The target is a thioredoxin from Frankiaceae: MSSTPSPAGVVTAPAGQVVTVTDRSFADLVLDSQVPVLVDFWAEWCPPCRMMAPVLDRIAADYAGRLVVASLNCDEQPQTARTYGVLAMPTFKIFRGGEPVASVVGARSGAAMRKLLDEHL

The starting design was a 93-residue minibinder: SLEEDKREVRKIFDDMKKYLMKKIPDAAAAHTIFGYLFVVVYQEFKKAVREGKSMKEFRESAKRAIKRLRADNPEIFKDLTEELLEELLKIFN

The site centered on the target's W45, C46, P47 and P48, along with two nearby stretches, L87 to M89 and V105 to R108. Binder helix 1 lay against target W45 and P47, while helix 2 ran across the site from target R108 to D75. All structures and outcomes here come from computational predictions, not measurements. Each variant was made from the running best, initially the starting design.

The K6→E plus A28→E form of the binder was predicted to grip the target more tightly, and it became the running best. In helix 1, position 6 stayed against target W45. In helix 2, A28 had only grazed target R108, whereas E28 lay against it and formed a salt bridge. Binder Y42 lost its packing against target D75. The new charge pair is a tempting explanation, but the two substitutions came together, so neither can take the credit.

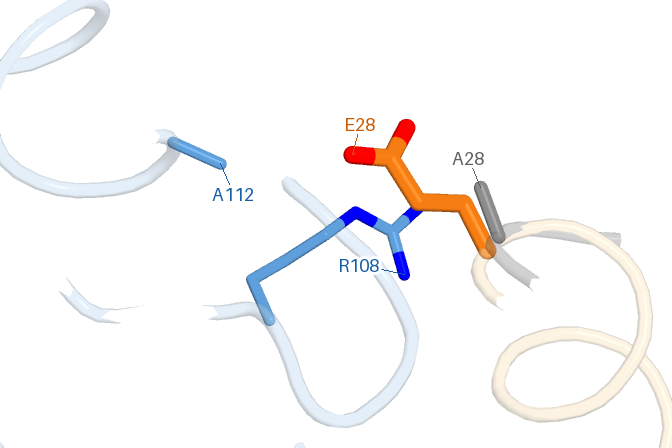
A28→E near target R108 and A112, with the old side chain in gray, the new one in orange and target residues in blue. Here and below, any dashes link polar atoms that lie close in one sampled model; some don't hold up in repeat predictions, and the text doesn't count them.

For the R10→A plus F13→L variant, expected binding was far weaker than the running best's. Both helix 1 residues had rested on target W45, with F13 also reaching target P47. A10 made no steady contact and L13 only brushed the tryptophan, while binder F34 and F38 lost contact with target P47 and A43, respectively. Shrinking both side chains probably left this patch poorly covered.

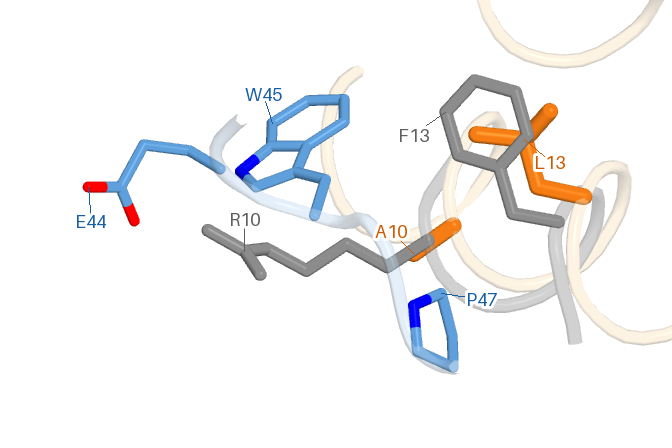
R10→A and F13→L beside target E44, W45 and P47.

With K17→E in helix 1 and F34→N in helix 2, predicted binding stayed about where it was. K17 had contacted target P47, and F34 both P47 and P48, but their replacements only skimmed that area. Binder Y42 regained packing and a hydrogen bond with target D75, which may have offset the loss.

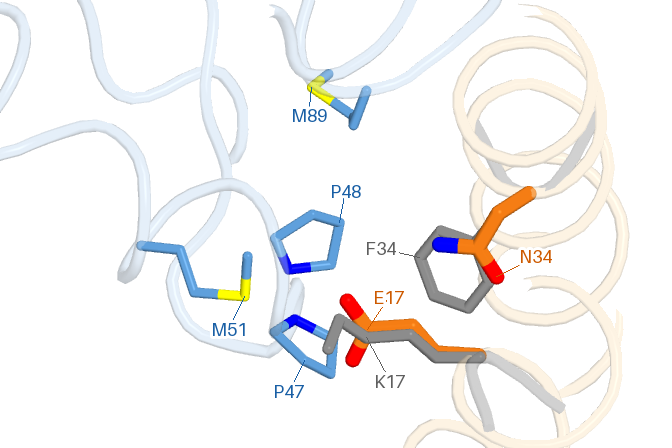
K17→E and F34→N with target P47, P48, M51 and M89.

The Y42→K variant had higher modelled affinity than the running best and was carried forward. The helix 2 tyrosine had leaned on target W45. Lysine kept that contact, adding a salt bridge to target D75 and a hydrogen bond to the target's E44 backbone. It likely suited the spot because its carbon chain can lie along a ring while its charged tip reaches polar partners. Binder D14 also paired with target R50.

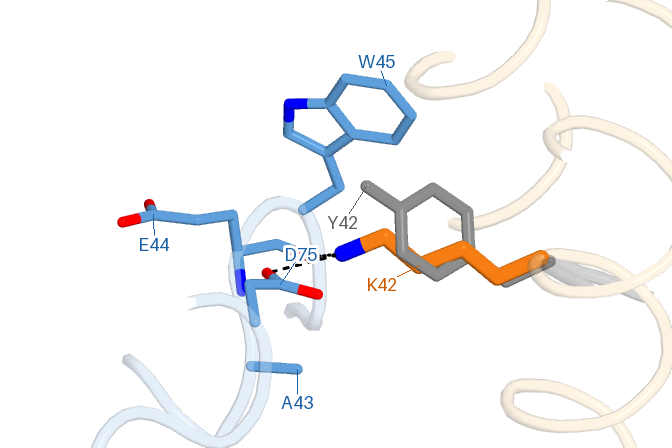
Y42→K among target A43, E44, W45 and D75.

R10→K in the binder was expected to leave affinity essentially intact. Lysine lay against target W45 as arginine had. The salt bridge between binder D14 and target R50 disappeared, suggesting that it contributed little.

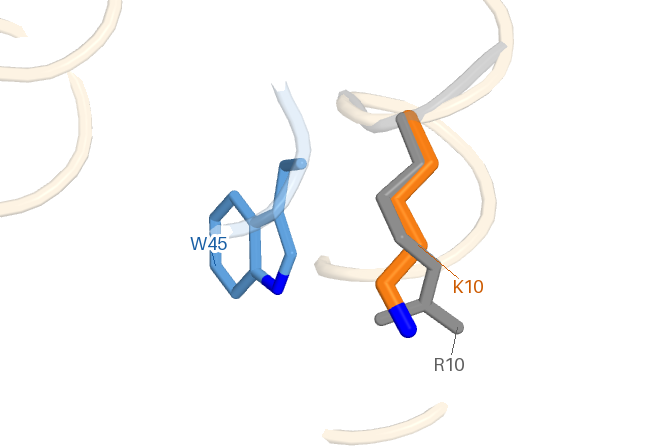
R10→K next to target W45.

Per the model, K17→H probably boosted affinity, and it joined the running best. Lysine had touched only target P47, whereas histidine covered P47 and P48, and binder H31 also gained contact with P48. Flat rings often stack well on proline, which could explain the gain.

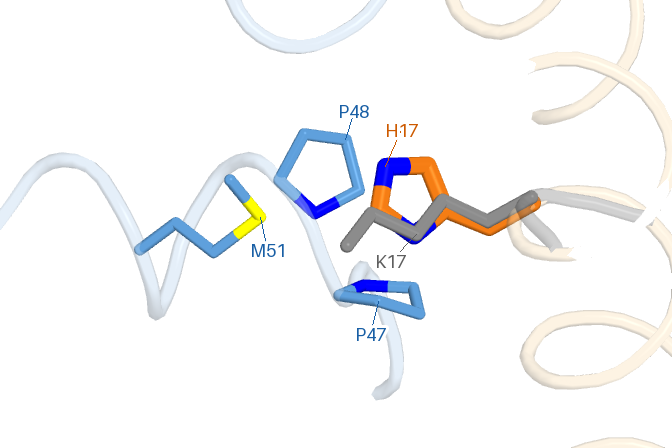
K17→H near target P47, P48 and M51.

The V39→A form was predicted to hold the target about as tightly. In helix 2, valine had sat against target L87, A88 and M89, while alanine just grazed the first two. That packing was apparently dispensable.

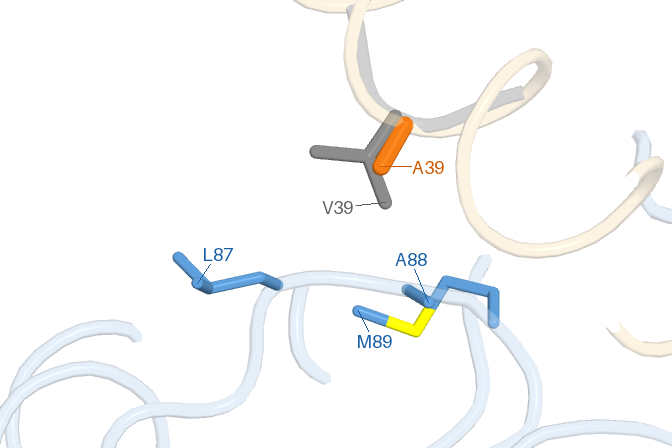
V39→A beside target L87, A88 and M89.

For K42→R plus K46→N, expected binding was on par with the running best's. R42 reproduced lysine's contacts with target E44, W45 and D75. One helical turn along, N46 gave up a salt bridge to the same aspartate. A positive charge at binder position 42 seemed to be enough for it.

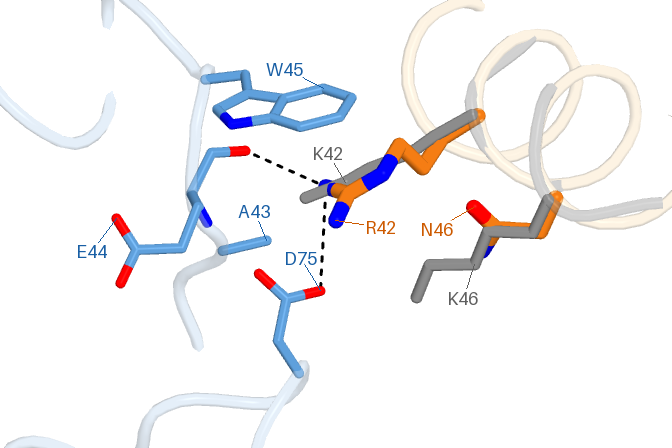
K42→R and K46→N with target E44, W45 and D75.

When it came to F13→A plus F38→R, predicted binding got far worse. F13 had contacted target W45, and F38, in helix 2, had nestled among target A43, W45, C46 and M89. The variant could not be placed reliably on the target, so there were no new contacts to interpret. Removing both rings and putting a charge into a nonpolar patch was a plausible cause.

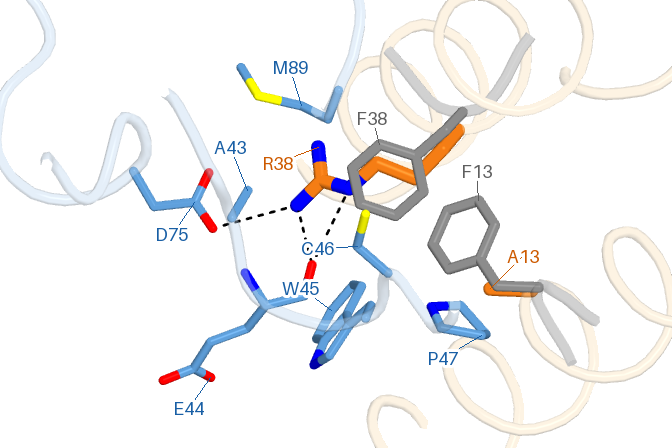
F13→A and F38→R around target A43, W45, C46, P47 and M89.

The E28→N plus K46→V variant had a computed affinity similar to the running best's. N28 still lay against target R108 but lost the salt bridge and backbone hydrogen bond, and V46 no longer paired with target D75. Salt bridges at an interface's edge often add little because water competes for the charges, and that may have applied here.

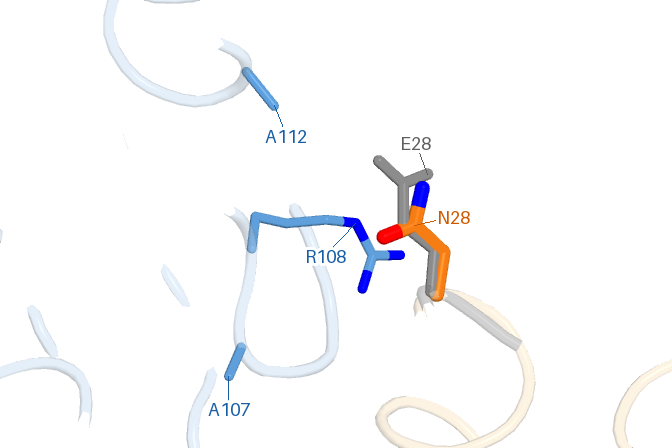
E28→N near target A107, R108 and A112.

F38→E in the binder was expected to lower affinity sharply. Of the ring's contacts with target A43, W45, C46 and M89, glutamate kept only M89. A new contact between binder F34 and target C46 did not make up for it. This single substitution isolated position 38, where the cost probably came from both lost packing and a carboxylate in greasy surroundings.

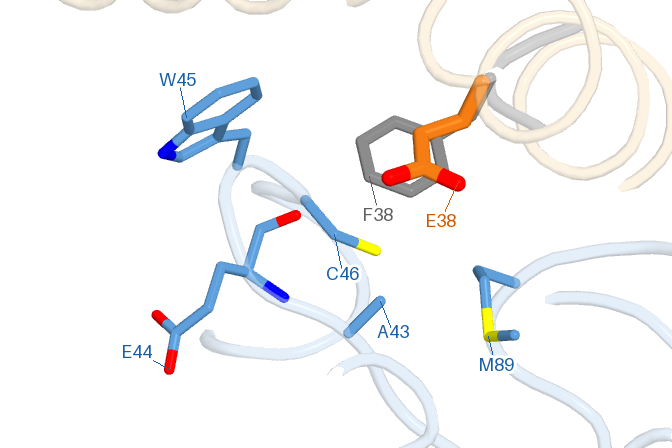
F38→E among target A43, W45, C46 and M89.

According to the model, V9→T probably made little difference to affinity. Threonine has nearly valine's shape, and it kept this helix 1 position against target W45 despite its hydroxyl.

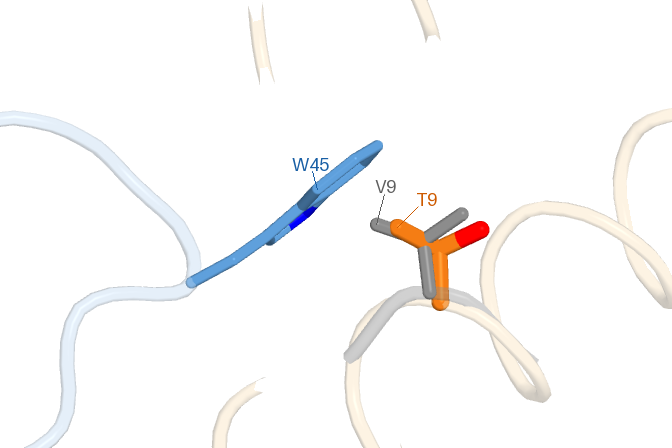
V9→T beside target W45.

The V9→A form was predicted to grip about as tightly as the running best. Even alanine reached target W45, so valine's branches appeared unnecessary.

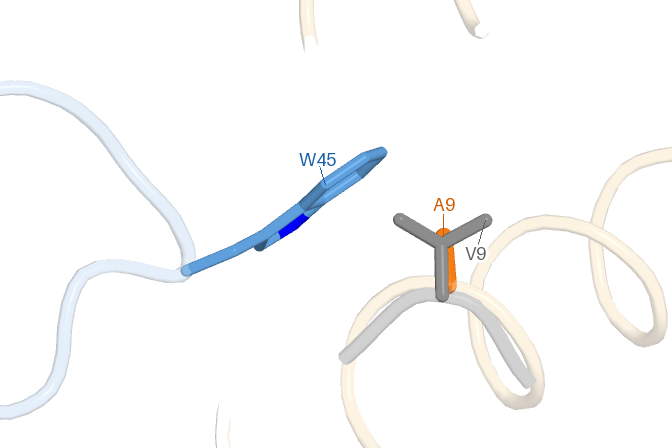
V9→A next to target W45.

For F13→M, expected binding roughly matched the running best's. Phenylalanine had rested on target W45, while methionine only brushed W45 and P47. An aromatic ring was evidently not essential here, which cautions against blaming position 13 alone for the earlier paired losses.

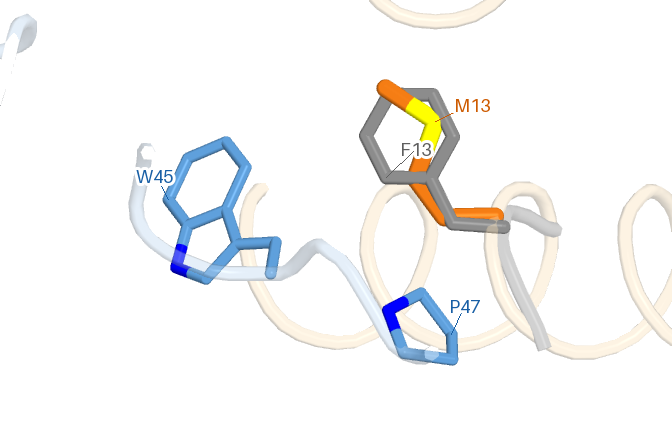
F13→M with target W45 and P47.

With H17→Y plus E28→A, modelled binding held about level. Tyrosine kept histidine's contacts with target P47 and P48 and added M51, consistent with a ring suiting this spot. A28 lost the polar bonds to target R108 and scarcely reached it, and binder H31 came off target P48. Small gains and losses may have cancelled.

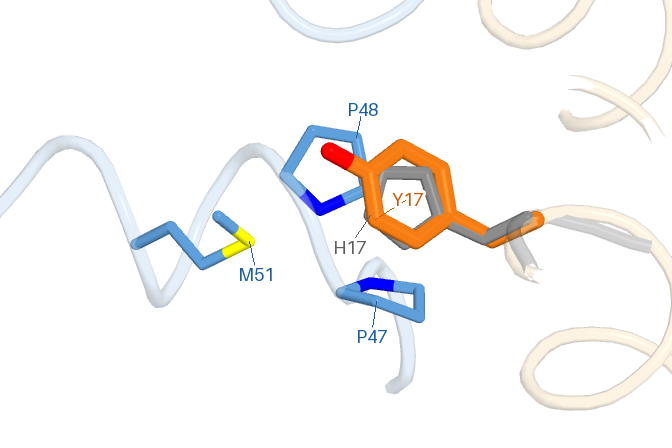
H17→Y near target P47, P48 and M51.

The E6→N plus F38→I variant had lower predicted affinity than the running best. I38 kept target W45 and C46 but missed A43 and M89. N6 lost steady contact with target W45, as did binder V9 and R10. The bridge from binder D14 to target R50 also broke, although binder F13 gained target P47. Isoleucine may have been too short to replace the ring, but its effect cannot be separated from that of N6.

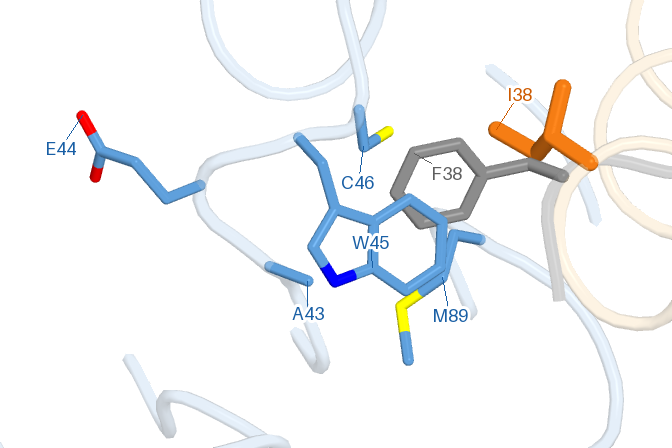
F38→I among target A43, W45, C46 and M89.

G35→Y in the binder was expected to reduce affinity greatly. This helix 2 glycine had made a backbone-to-backbone hydrogen bond with target M89. Tyrosine kept it, added another to the target's A107 backbone, and pressed against target P48, M89, P90, V105 and G106. However, binder E28 lost its packing and salt bridge with target R108, and binder H31 left target P48. The extra bulk probably disturbed how the helix sat, so more contacts did not mean a better fit.

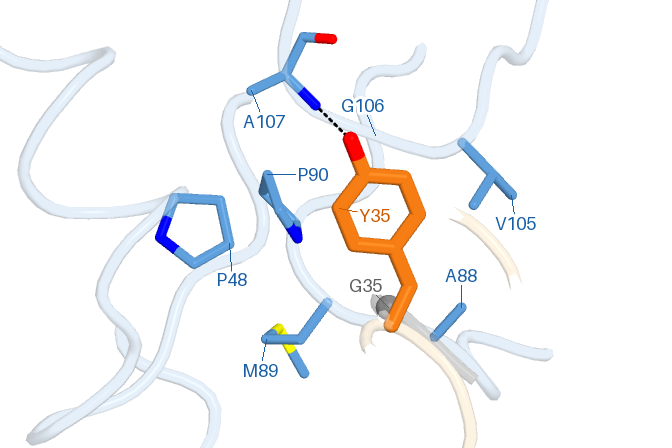
G35→Y with target P48, M89, P90, V105, G106 and A107.

Per the model, E28→L probably left affinity about the same. Leucine lay against target R108 without glutamate's salt bridge or backbone hydrogen bond, the most direct sign that those bonds were optional.

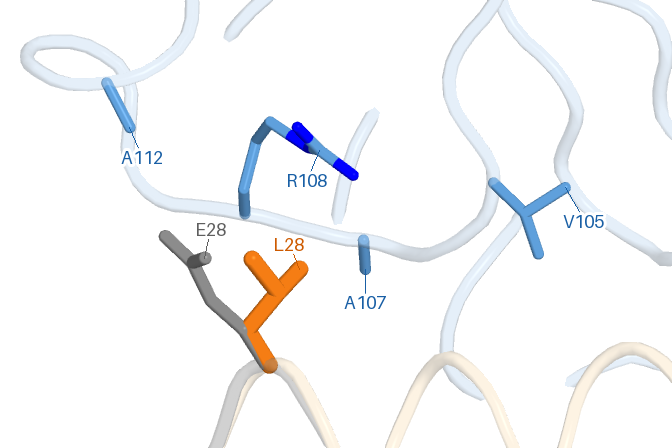
E28→L near target V105, A107, R108 and A112.

The R10→E plus G35→E form was predicted to grip far less tightly. E10 stayed against target W45. E35 kept the backbone bond to target M89, pushed against M89, P90 and G106, and hydrogen-bonded to the A107 backbone. Binder H17 lost target P48, and binder E28 lost its packing and salt bridge with target R108. The resemblance to G35→Y suggests crowding, though the charge reversal at position 10 may have contributed.

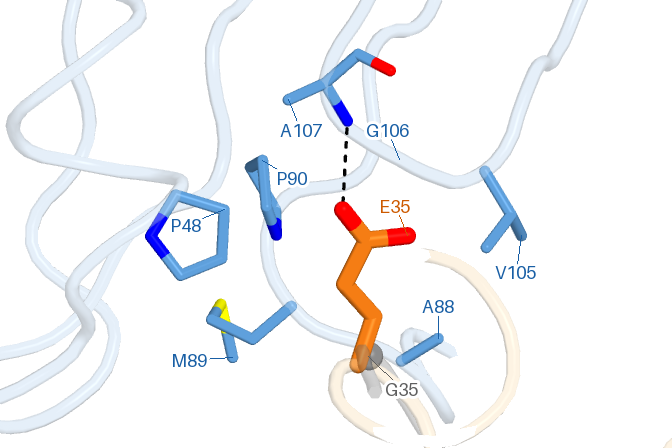
G35→E with target M89, P90, G106 and A107.

The overall best carried K6→E, K17→H, A28→E and Y42→K, and was predicted to bind far better than the start: SLEEDEREVRKIFDDMHKYLMKKIPDAEAAHTIFGYLFVVVKQEFKKAVREGKSMKEFRESAKRAIKRLRADNPEIFKDLTEELLEELLKIFN

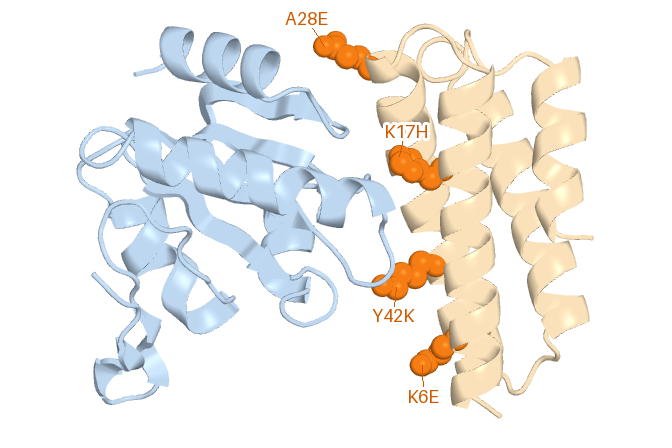
The final complex, with the target in pale blue, the binder in pale orange and side chains that differ from the start as orange spheres.

For this target, the predictions favor a closely seated helix 2, with binder G35 against the target's M89 backbone and binder F38 filling the patch formed by target A43, W45, C46 and M89. They also favor a long positive side chain, K or R, at binder position 42 to span target W45 and D75, and a ring at position 17, H or possibly Y, over target P47 and P48. Binder H31, T32, Y36 and F45 also lined the interface but were never varied, so their preferences remain unknown.

There was room for smaller residues at binder positions 9 and 39, lysine at 10, methionine at 13 and uncharged residues at 28 and 46. The predictions argue against adding bulk at 35, putting a charge at 38, or trimming 10 and 13 together where they cover the target's W45.